# Fitting a nanobody to a MIP18 family-like domain

A tyrosine sits on a strand in the middle of this site, with aspartates on one side and a methionine-bearing helix on the other. It belongs to the target, a MIP18 family-like domain-containing protein from Rhodothermales. All structures and outcomes here were computed, and none was tested experimentally.

Target sequence: MATLHAQIADLLRRVNDPELGINIVDLGLIYGLDYDDGDVTVTMSMTTPACPLSHHIKKSMREVLTPIGGIDRVHVDIVWNPAWSPAMMHPDVRPDRFRAPHA

Starting nanobody: QVQLVESGGGLVQAGDSLRLACAASGITGPLLLMGWFRQAPGKEREYIARITWFEDFKYYADSVKGRYTISRDNAKNTAYLQMNSLKPEDTANYYCAALVRQRVGGGTRTEDYWGQGTQVTVSS

The predicted pose of the binder on its target:
């Protein structure tokens, strides 16, 4: 039986970074998730410091979480430490340009 | 106050294994993730592994992938780094870090905390 956190993480895989077209979970952008009686707080970072992308991502997160999970409020806390890097991406989705060269 | 204490470092031979631990104390709100950095003399700090507390999402740098395994014990607020097949180039000071959502007044604040580091030396 999946935990509520696992169910929320699966739903968040439907939310893509609009520039990269990769979901925010596989990008490694989700740093934390906590839930308190219908209130979900998602602690995350961004691939760039641009505020307009955070608006699109927040909107998408609310669209996937609120109607399906019975969740009342979705709070998004954008943090910059630790700084996100391409190395945080799931290896199956990381483009070759972000991989370290192999000897 | 939140404090992180690393342990398990030492001097080993190439090919050996070590297990590092990072124990957090003074946590008053949700612990969100823990991670490990390393810094060799004269080099920049390298982010090598992390684990989230909510779902066991793990990350490894390419330099350690396949040799290192991160895990956690929620009851002890502790992350572990199992380091196998160690190489001399793994010699570094290993630091843990944690991201915590602290409860303050009428709200919360997300803060990062750092340990003092533990030395790992791998001889050839």
């Amino acid at each position: 039986m999946a935990t509520l956190h696992a169910q929320i993480a699966d739903l968040l895989r439907r939310v893509n970074d609009p520039e990269l077209g990769i979901n925010i979970v596989d990008l490694g952008l989700i740093y934390g998730l906590d839930y308190d009686d219908g209130d979900v707080t998602v602690t995350m970072s961004m691939t760039t410091p641009a505020c307009p992308l955070s608006h699109h991502i927040k909107k998408s997160m609310r669209e996937v979480l609120t109607p399906i999970g019975g969740i009342d409020r979705v709070h998004v806390d954008i943090v910059w430490n630790p700084a996100w890097s391409p190395a945080m991406m799931h290896p199956d989705v990381r483009p070759d340009r972000f991989r370290a060269p192999h000897a | 106050q939140v404090q992180l204490v690393e342990s398990g470092g030492g001097l080993v031979q190439a090919g050996d294994s070590l297990r590092l631990a990072c124990a957090a104390s003074g946590i008053t709100g949700p612990l969100l993730l823990m991670g490990w950095f390393r810094q060799a003399p004269g080099k920049e700090r390298e982010y090598i592994a992390r684990i989230t507390w909510f779902e066991d999402f793990k990350y490894y740098a390419d330099s350690v992938k396949g040799r290192y395994t991160i895990s956690r014990d929620n009851a002890k607020n502790t992350a572990y780094l199992q380091m196998n097949s160690l190489k001399p180039e793994d010699t570094a000071n290993y630091y843990c870090a944690a991201l915590v959502r602290q409860r303050v007044g009428g709200g919360t604040r997300t803060e990062d905390y750092w340990g003092q580091g533990t030395q790992v030396t791998v001889s050839s």

Residues are numbered sequentially along each chain, without an antibody numbering scheme. Each candidate was built on and compared with the incumbent, the best design so far.

## Candidate 1

Arg101→Asn replaced a CDR3 arginine that formed a salt bridge with the target's Asp34 and rested against its Thr41. With this replacement, affinity was predicted to decrease sharply. No reliable pose emerged, probably because short, neutral asparagine could not stand in for a long, positively charged side chain.

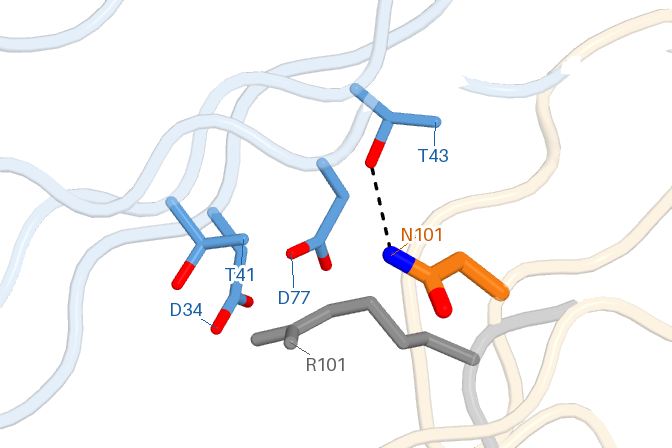
Arg101→Asn near the target's Asp34, Thr41, Thr43 and Asp77, with the old side chain gray, the new one orange and target residues blue. Here and below, any dashes link polar atoms that lie close in one sampled model; the description keeps to bonds found in a majority of the models.

## Candidate 2

Phe57→Ser in CDR2 was paired with Leu99→Pro in CDR3. The old residues lay against the target's Val25 and Tyr31, respectively. When both were introduced, the modelled complex was much weaker and its arrangement uncertain. Serine offers little hydrophobic surface and proline constrains the backbone, so either could have been responsible.

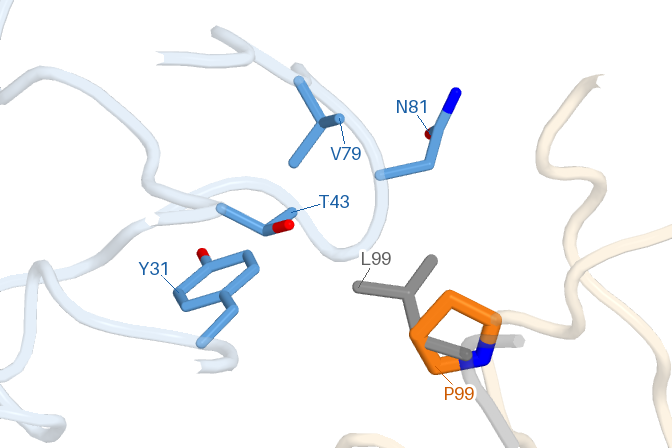
Leu99→Pro, overlaid on the earlier pose, near the target's Tyr31, Thr43, Val79 and Asn81.

## Candidate 3

Thr52→Tyr and Thr110→Phe introduced aromatic rings. CDR2's Thr52 had grazed the target's Ile30 and Tyr31, while CDR3's Thr110 hydrogen-bonded to its Asp77 and touched its Val79. The variant's predicted affinity decreased greatly, and it could not be placed with confidence. Crowding or the lost hydrogen bond might explain this.

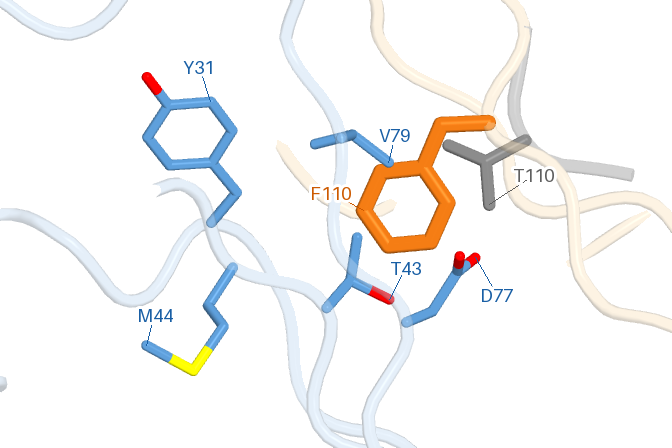
Thr110→Phe, overlaid on the earlier pose, near the target's Tyr31, Thr43, Asp77 and Val79.

## Candidate 4

Tyr59→His altered a CDR2 ring that leaned on the target's helical Ala87 and Met88. Under this replacement, computed binding was worse, with no dependable pose. The smaller, more polar histidine probably covered that nonpolar patch less well.

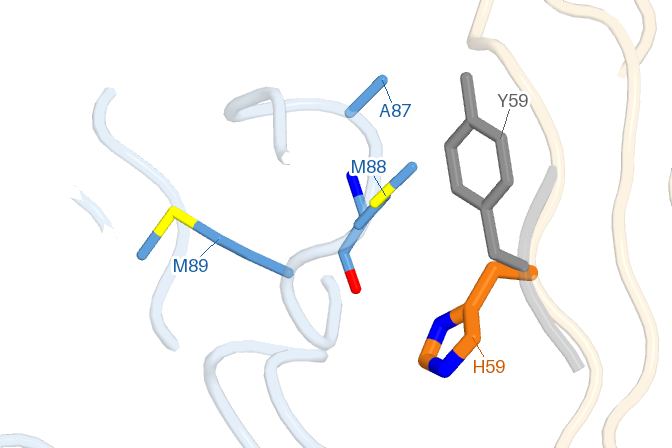
Tyr59→His near the target's Ala87, Met88 and Met89.

## Candidate 5

Phe57→Tyr added a hydroxyl to the ring touching the target's Val25, and Leu99→Ile reshaped the side chain against its Tyr31. For this variant, predicted affinity fell far below the incumbent's, and the pose was unresolved. Even conservative replacements can disturb a close fit, though the two effects could not be separated.

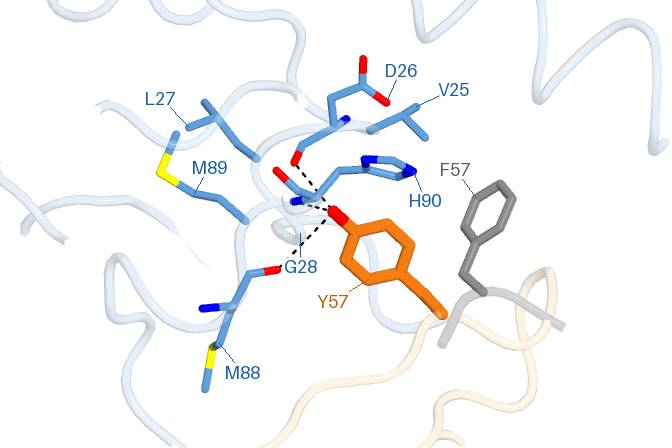
Phe57→Tyr near the target's Val25, Asp26, Leu27 and Met88.

## Candidate 6

Arg50→Leu and Tyr59→Ile both lay in CDR2. The arginine had brushed the target's Gly28, Ile30, Tyr31 and Met88, and the tyrosine had covered its Ala87 and Met88. With this pair, affinity was expected to decrease. No trustworthy pose resulted, but the loss was consistent with position 59 preferring tyrosine.

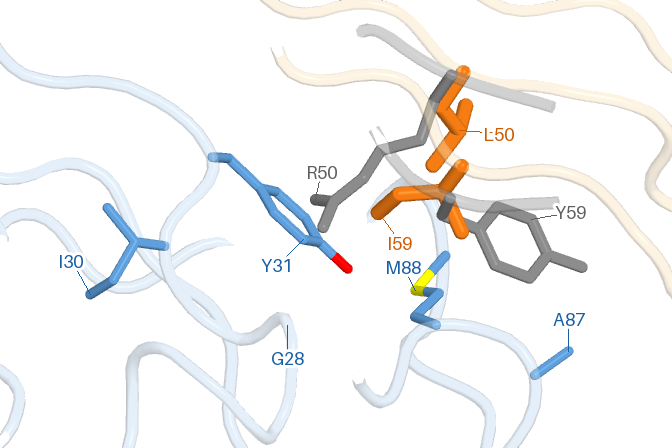
Tyr59→Ile and Arg50→Leu near the target's Gly28, Ile30, Tyr31, Ala87 and Met88.

## Candidate 7

Leu33→Lys put a charge in CDR1, where leucine had nestled against the target's Tyr31. When it was introduced, the predicted complex was far weaker and had no well-defined geometry. Burying a charge in this hydrophobic contact was probably costly.

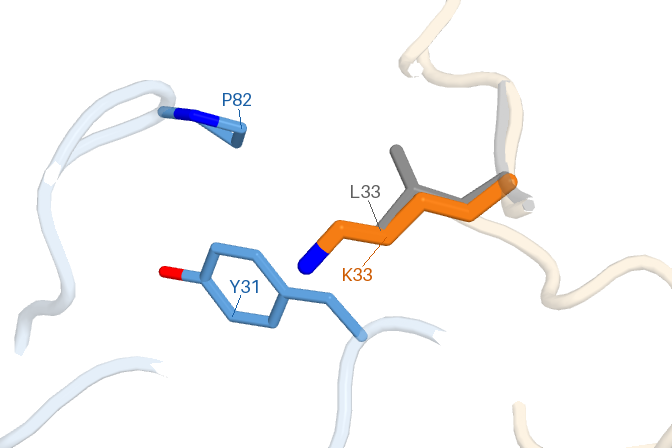
Leu33→Lys, overlaid on the earlier pose, near the target's Tyr31 and Pro82.

## Candidate 8

Tyr59→Phe removed the hydroxyl from the ring on the target's Ala87 and Met88, while Leu99→Ile again changed the contact with its Tyr31. The variant's computed affinity decreased, and its placement was uncertain. Either replacement could have contributed. The loss was milder than in candidate 5, which shared Ile99, suggesting that Tyr57 had added to the damage there.

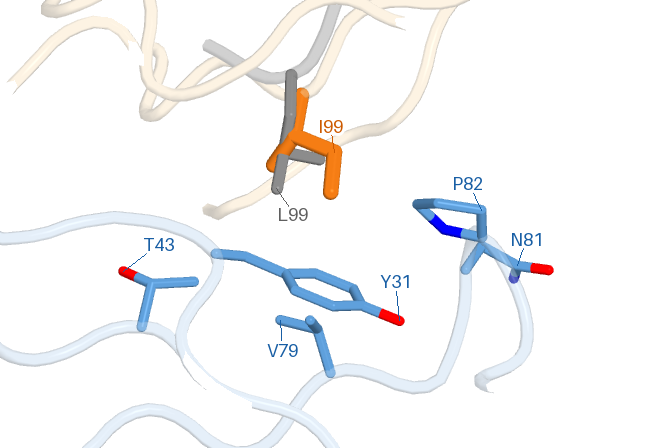
Leu99→Ile near the target's Tyr31, Thr43, Val79, Asn81 and Pro82.

## Candidate 9

Leu32→Ile changed a CDR1 residue lying on the target's Gly32 and Thr43. Thr110→Ser trimmed the side chain that met its Asp77 and Val79. Under these replacements, modelled binding was worse, without a convincing pose. Serine retained a hydroxyl but lacked threonine's methyl, and isoleucine branches differently, so packing may have suffered at either position.

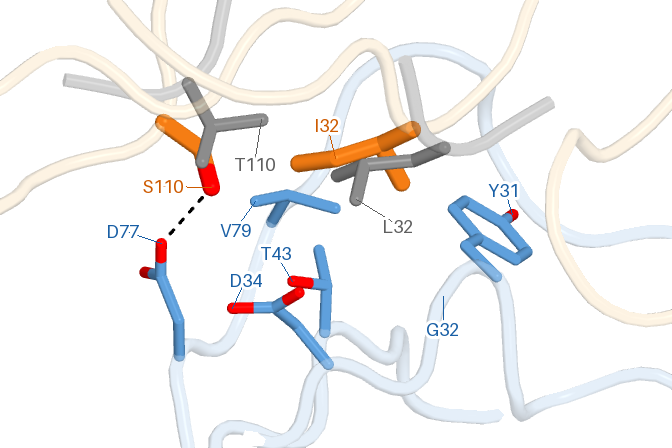
Leu32→Ile and Thr110→Ser near the target's Gly32, Thr43, Asp77 and Val79.

## Candidate 10

Arg101→Leu put a hydrophobic residue in place of the arginine contacting the target's Asp34 and Thr41. For this variant, predicted affinity fell steeply, and no credible pose was found. Polar and nonpolar neutral substitutes had now fared similarly, implying that arginine's charge and reach mattered.

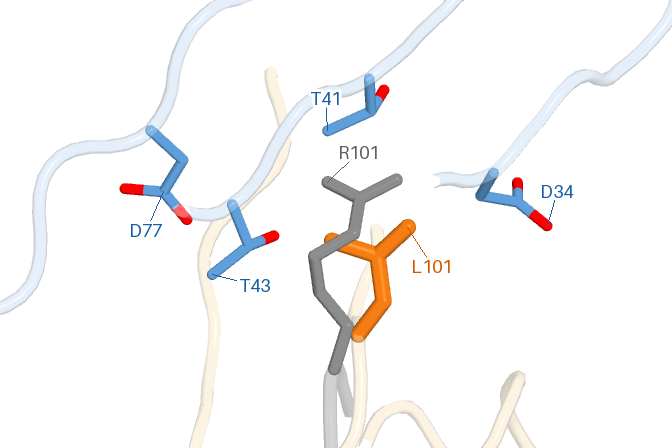
Arg101→Leu near the target's Asp34, Thr41, Thr43 and Asp77.

## Candidate 11

Phe57→Leu shrank the residue on the target's Val25, and Asp112→Gln neutralized a CDR3 residue that skimmed its Asn81. With this pair, affinity was predicted to increase, and the candidate became the incumbent.

Leu57 touched the target's Val25 only lightly, while Gln112 settled against its Asn81. The binder's Glu55 left the target's Ala6 and formed a salt bridge with its Arg13, although it also approached the like-charged Asp10. These new contacts may explain the gain, but neither replacement could be credited alone.

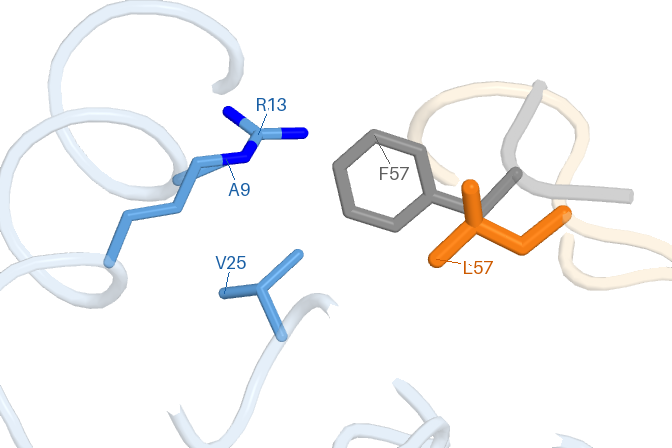
Phe57→Leu near the target's Ala9, Arg13 and Val25.

## Candidate 12

Leu32→Phe enlarged the residue on the target's Gly32 and Thr43, and Leu57→Asn made the light contact with its Val25 polar. When both were introduced, the computed complex was much weaker, with an unsettled pose. The ring may have crowded the strand, or asparagine may have suited the valine poorly.

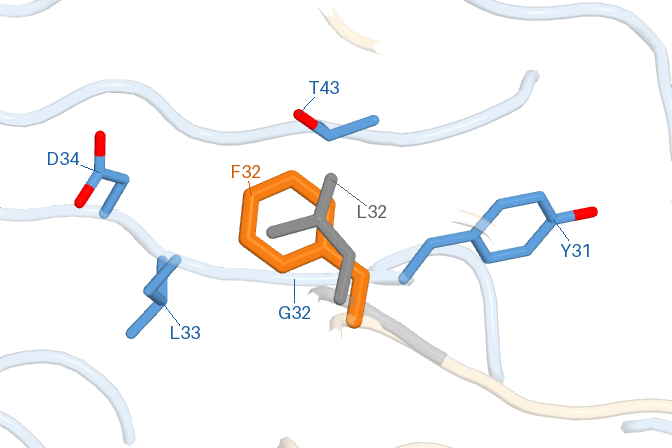
Leu32→Phe near the target's Tyr31, Gly32, Leu33, Asp34 and Thr43.

## Candidate 13

Pro30→Ser replaced a CDR1 proline resting against the target's Asp34. The variant's predicted affinity increased, making it the new incumbent.

Ser30 hydrogen-bonded to that aspartate, which proline could not do. The binder's Arg101 also gained a salt bridge to the target's Asp77, and Gln112 reached the target's Pro82. The hydrogen bond, a freer loop or both could have helped.

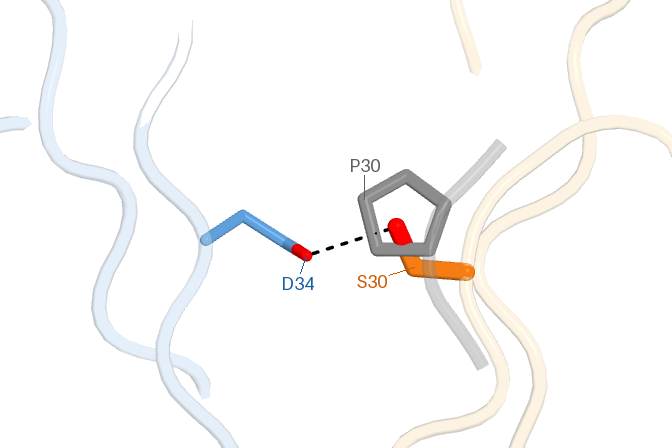
Pro30→Ser beside the target's Asp34.

## Candidate 14

Gln112→Leu replaced the glutamine touching the target's Pro82. Under this replacement, modelled binding was essentially unaffected, so the incumbent stayed. Leucine lay against the target's Asn81 and Pro82, while the binder's Glu55 lost contact with the target's Ala9. Position 112 apparently did not need an amide.

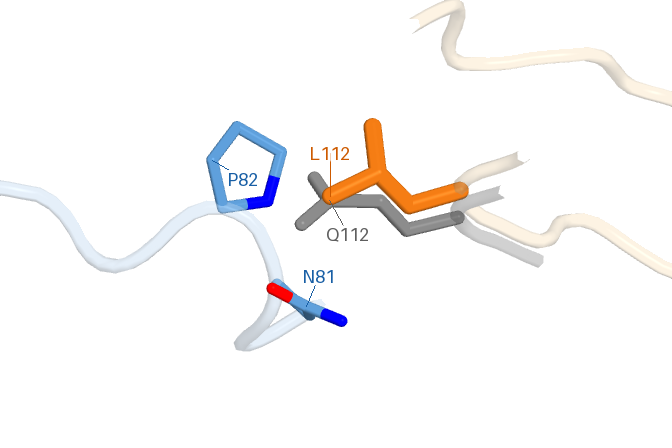
Gln112→Leu beside the target's Asn81 and Pro82.

## Candidate 15

Ser30→Val removed the hydroxyl bonded to the target's Asp34, and Gln112→Asn shortened the residue on its Pro82. For this variant, predicted affinity stayed about level, and the incumbent was retained.

Val30 rested against the target's Asp34, and Asn112 hydrogen-bonded to the backbone of its Asn81. The binder's Glu55 traded its salt bridge with the target's Arg13 for contact with Ala6 on the same helix. Gains and losses may have cancelled, and Ser30's hydrogen bond appeared dispensable in this combination.

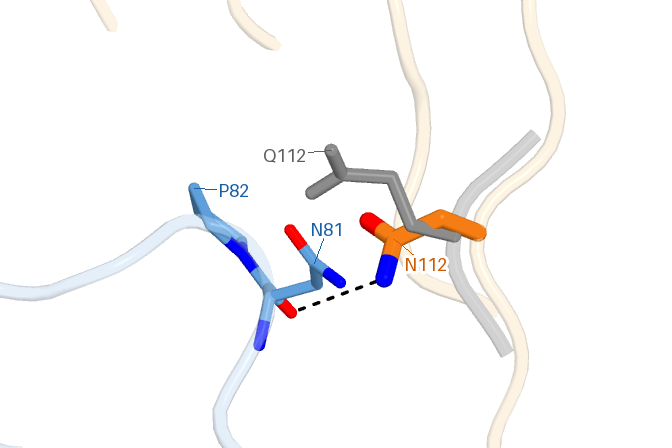
Gln112→Asn beside the target's Asn81 and Pro82.

## Candidate 16

Lys58→Ile in CDR2 and Val100→Ile in CDR3 changed residues that had no lasting contact with the target. With this pair, affinity was expected to increase, and the candidate became the incumbent.

Neither isoleucine engaged the target steadily. However, the binder's Leu33 gained contact with the target's Pro82 and its Thr52 with the target's Tyr31, while its Glu55 left the target's Ala9. The loops may have shifted, but the contacts did not establish a cause.

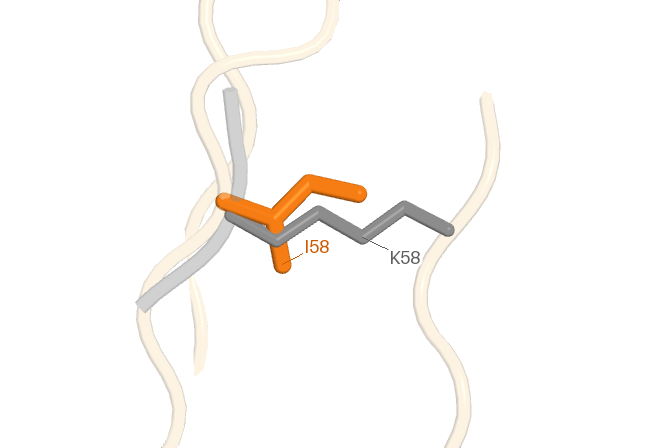
Lys58→Ile, with no target residue close enough to be drawn.

## What the target wants

Candidate 16 was the best overall, carrying Pro30→Ser, Phe57→Leu, Lys58→Ile, Val100→Ile and Asp112→Gln. Its predicted binding was far better than the starting design's, though the modelled interface was only moderately certain.

Final nanobody: QVQLVESGGGLVQAGDSLRLACAASGITGSLLLMGWFRQAPGKEREYIARITWFEDLIYYADSVKGRYTISRDNAKNTAYLQMNSLKPEDTANYYCAALIRQRVGGGTRTEQYWGQGTQVTVSS

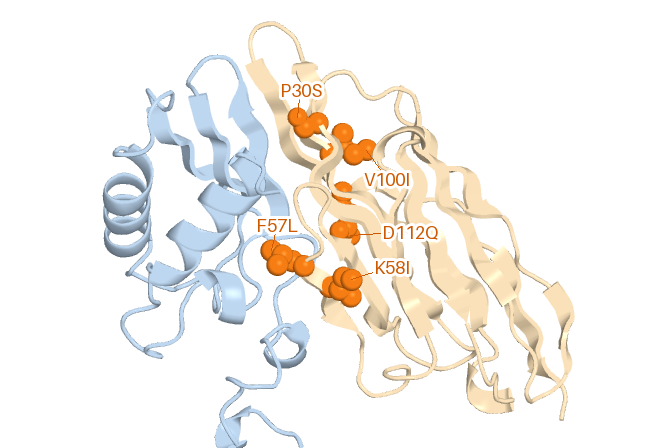
The final complex, with the target pale blue, the binder pale orange and side chains that differ from the start as orange spheres.

The predictions favored a hydrophobic center, with binder Leu33 and Leu99 against the target's Tyr31, Leu32 on its Gly32 and Thr43, and Tyr59 on its Ala87 and Met88. The binder's Tyr47 and Phe54 added aromatic packing but were never varied. Leucine suited position 57, beside the target's Val25, where polar replacements appeared only in pairs predicted to bind much worse.

Around that center, the predictions favored partners for the target's charges: Arg101 and Ser30 at its Asp34, and Thr110 at its Asp77. The binder's Glu55 and Asp62, also unvaried, paired with the target's Arg13 and Arg94. Position 112 accepted several neutral side chains beside the target's Asn81 and Pro82.

The clearest things to avoid, by prediction, were neutralizing Arg101, putting a charge at binder position 33 and exchanging Tyr59 for histidine. Paired replacements also cautioned against added bulk at binder positions 32, 52 and 110, and against reshaping Leu99.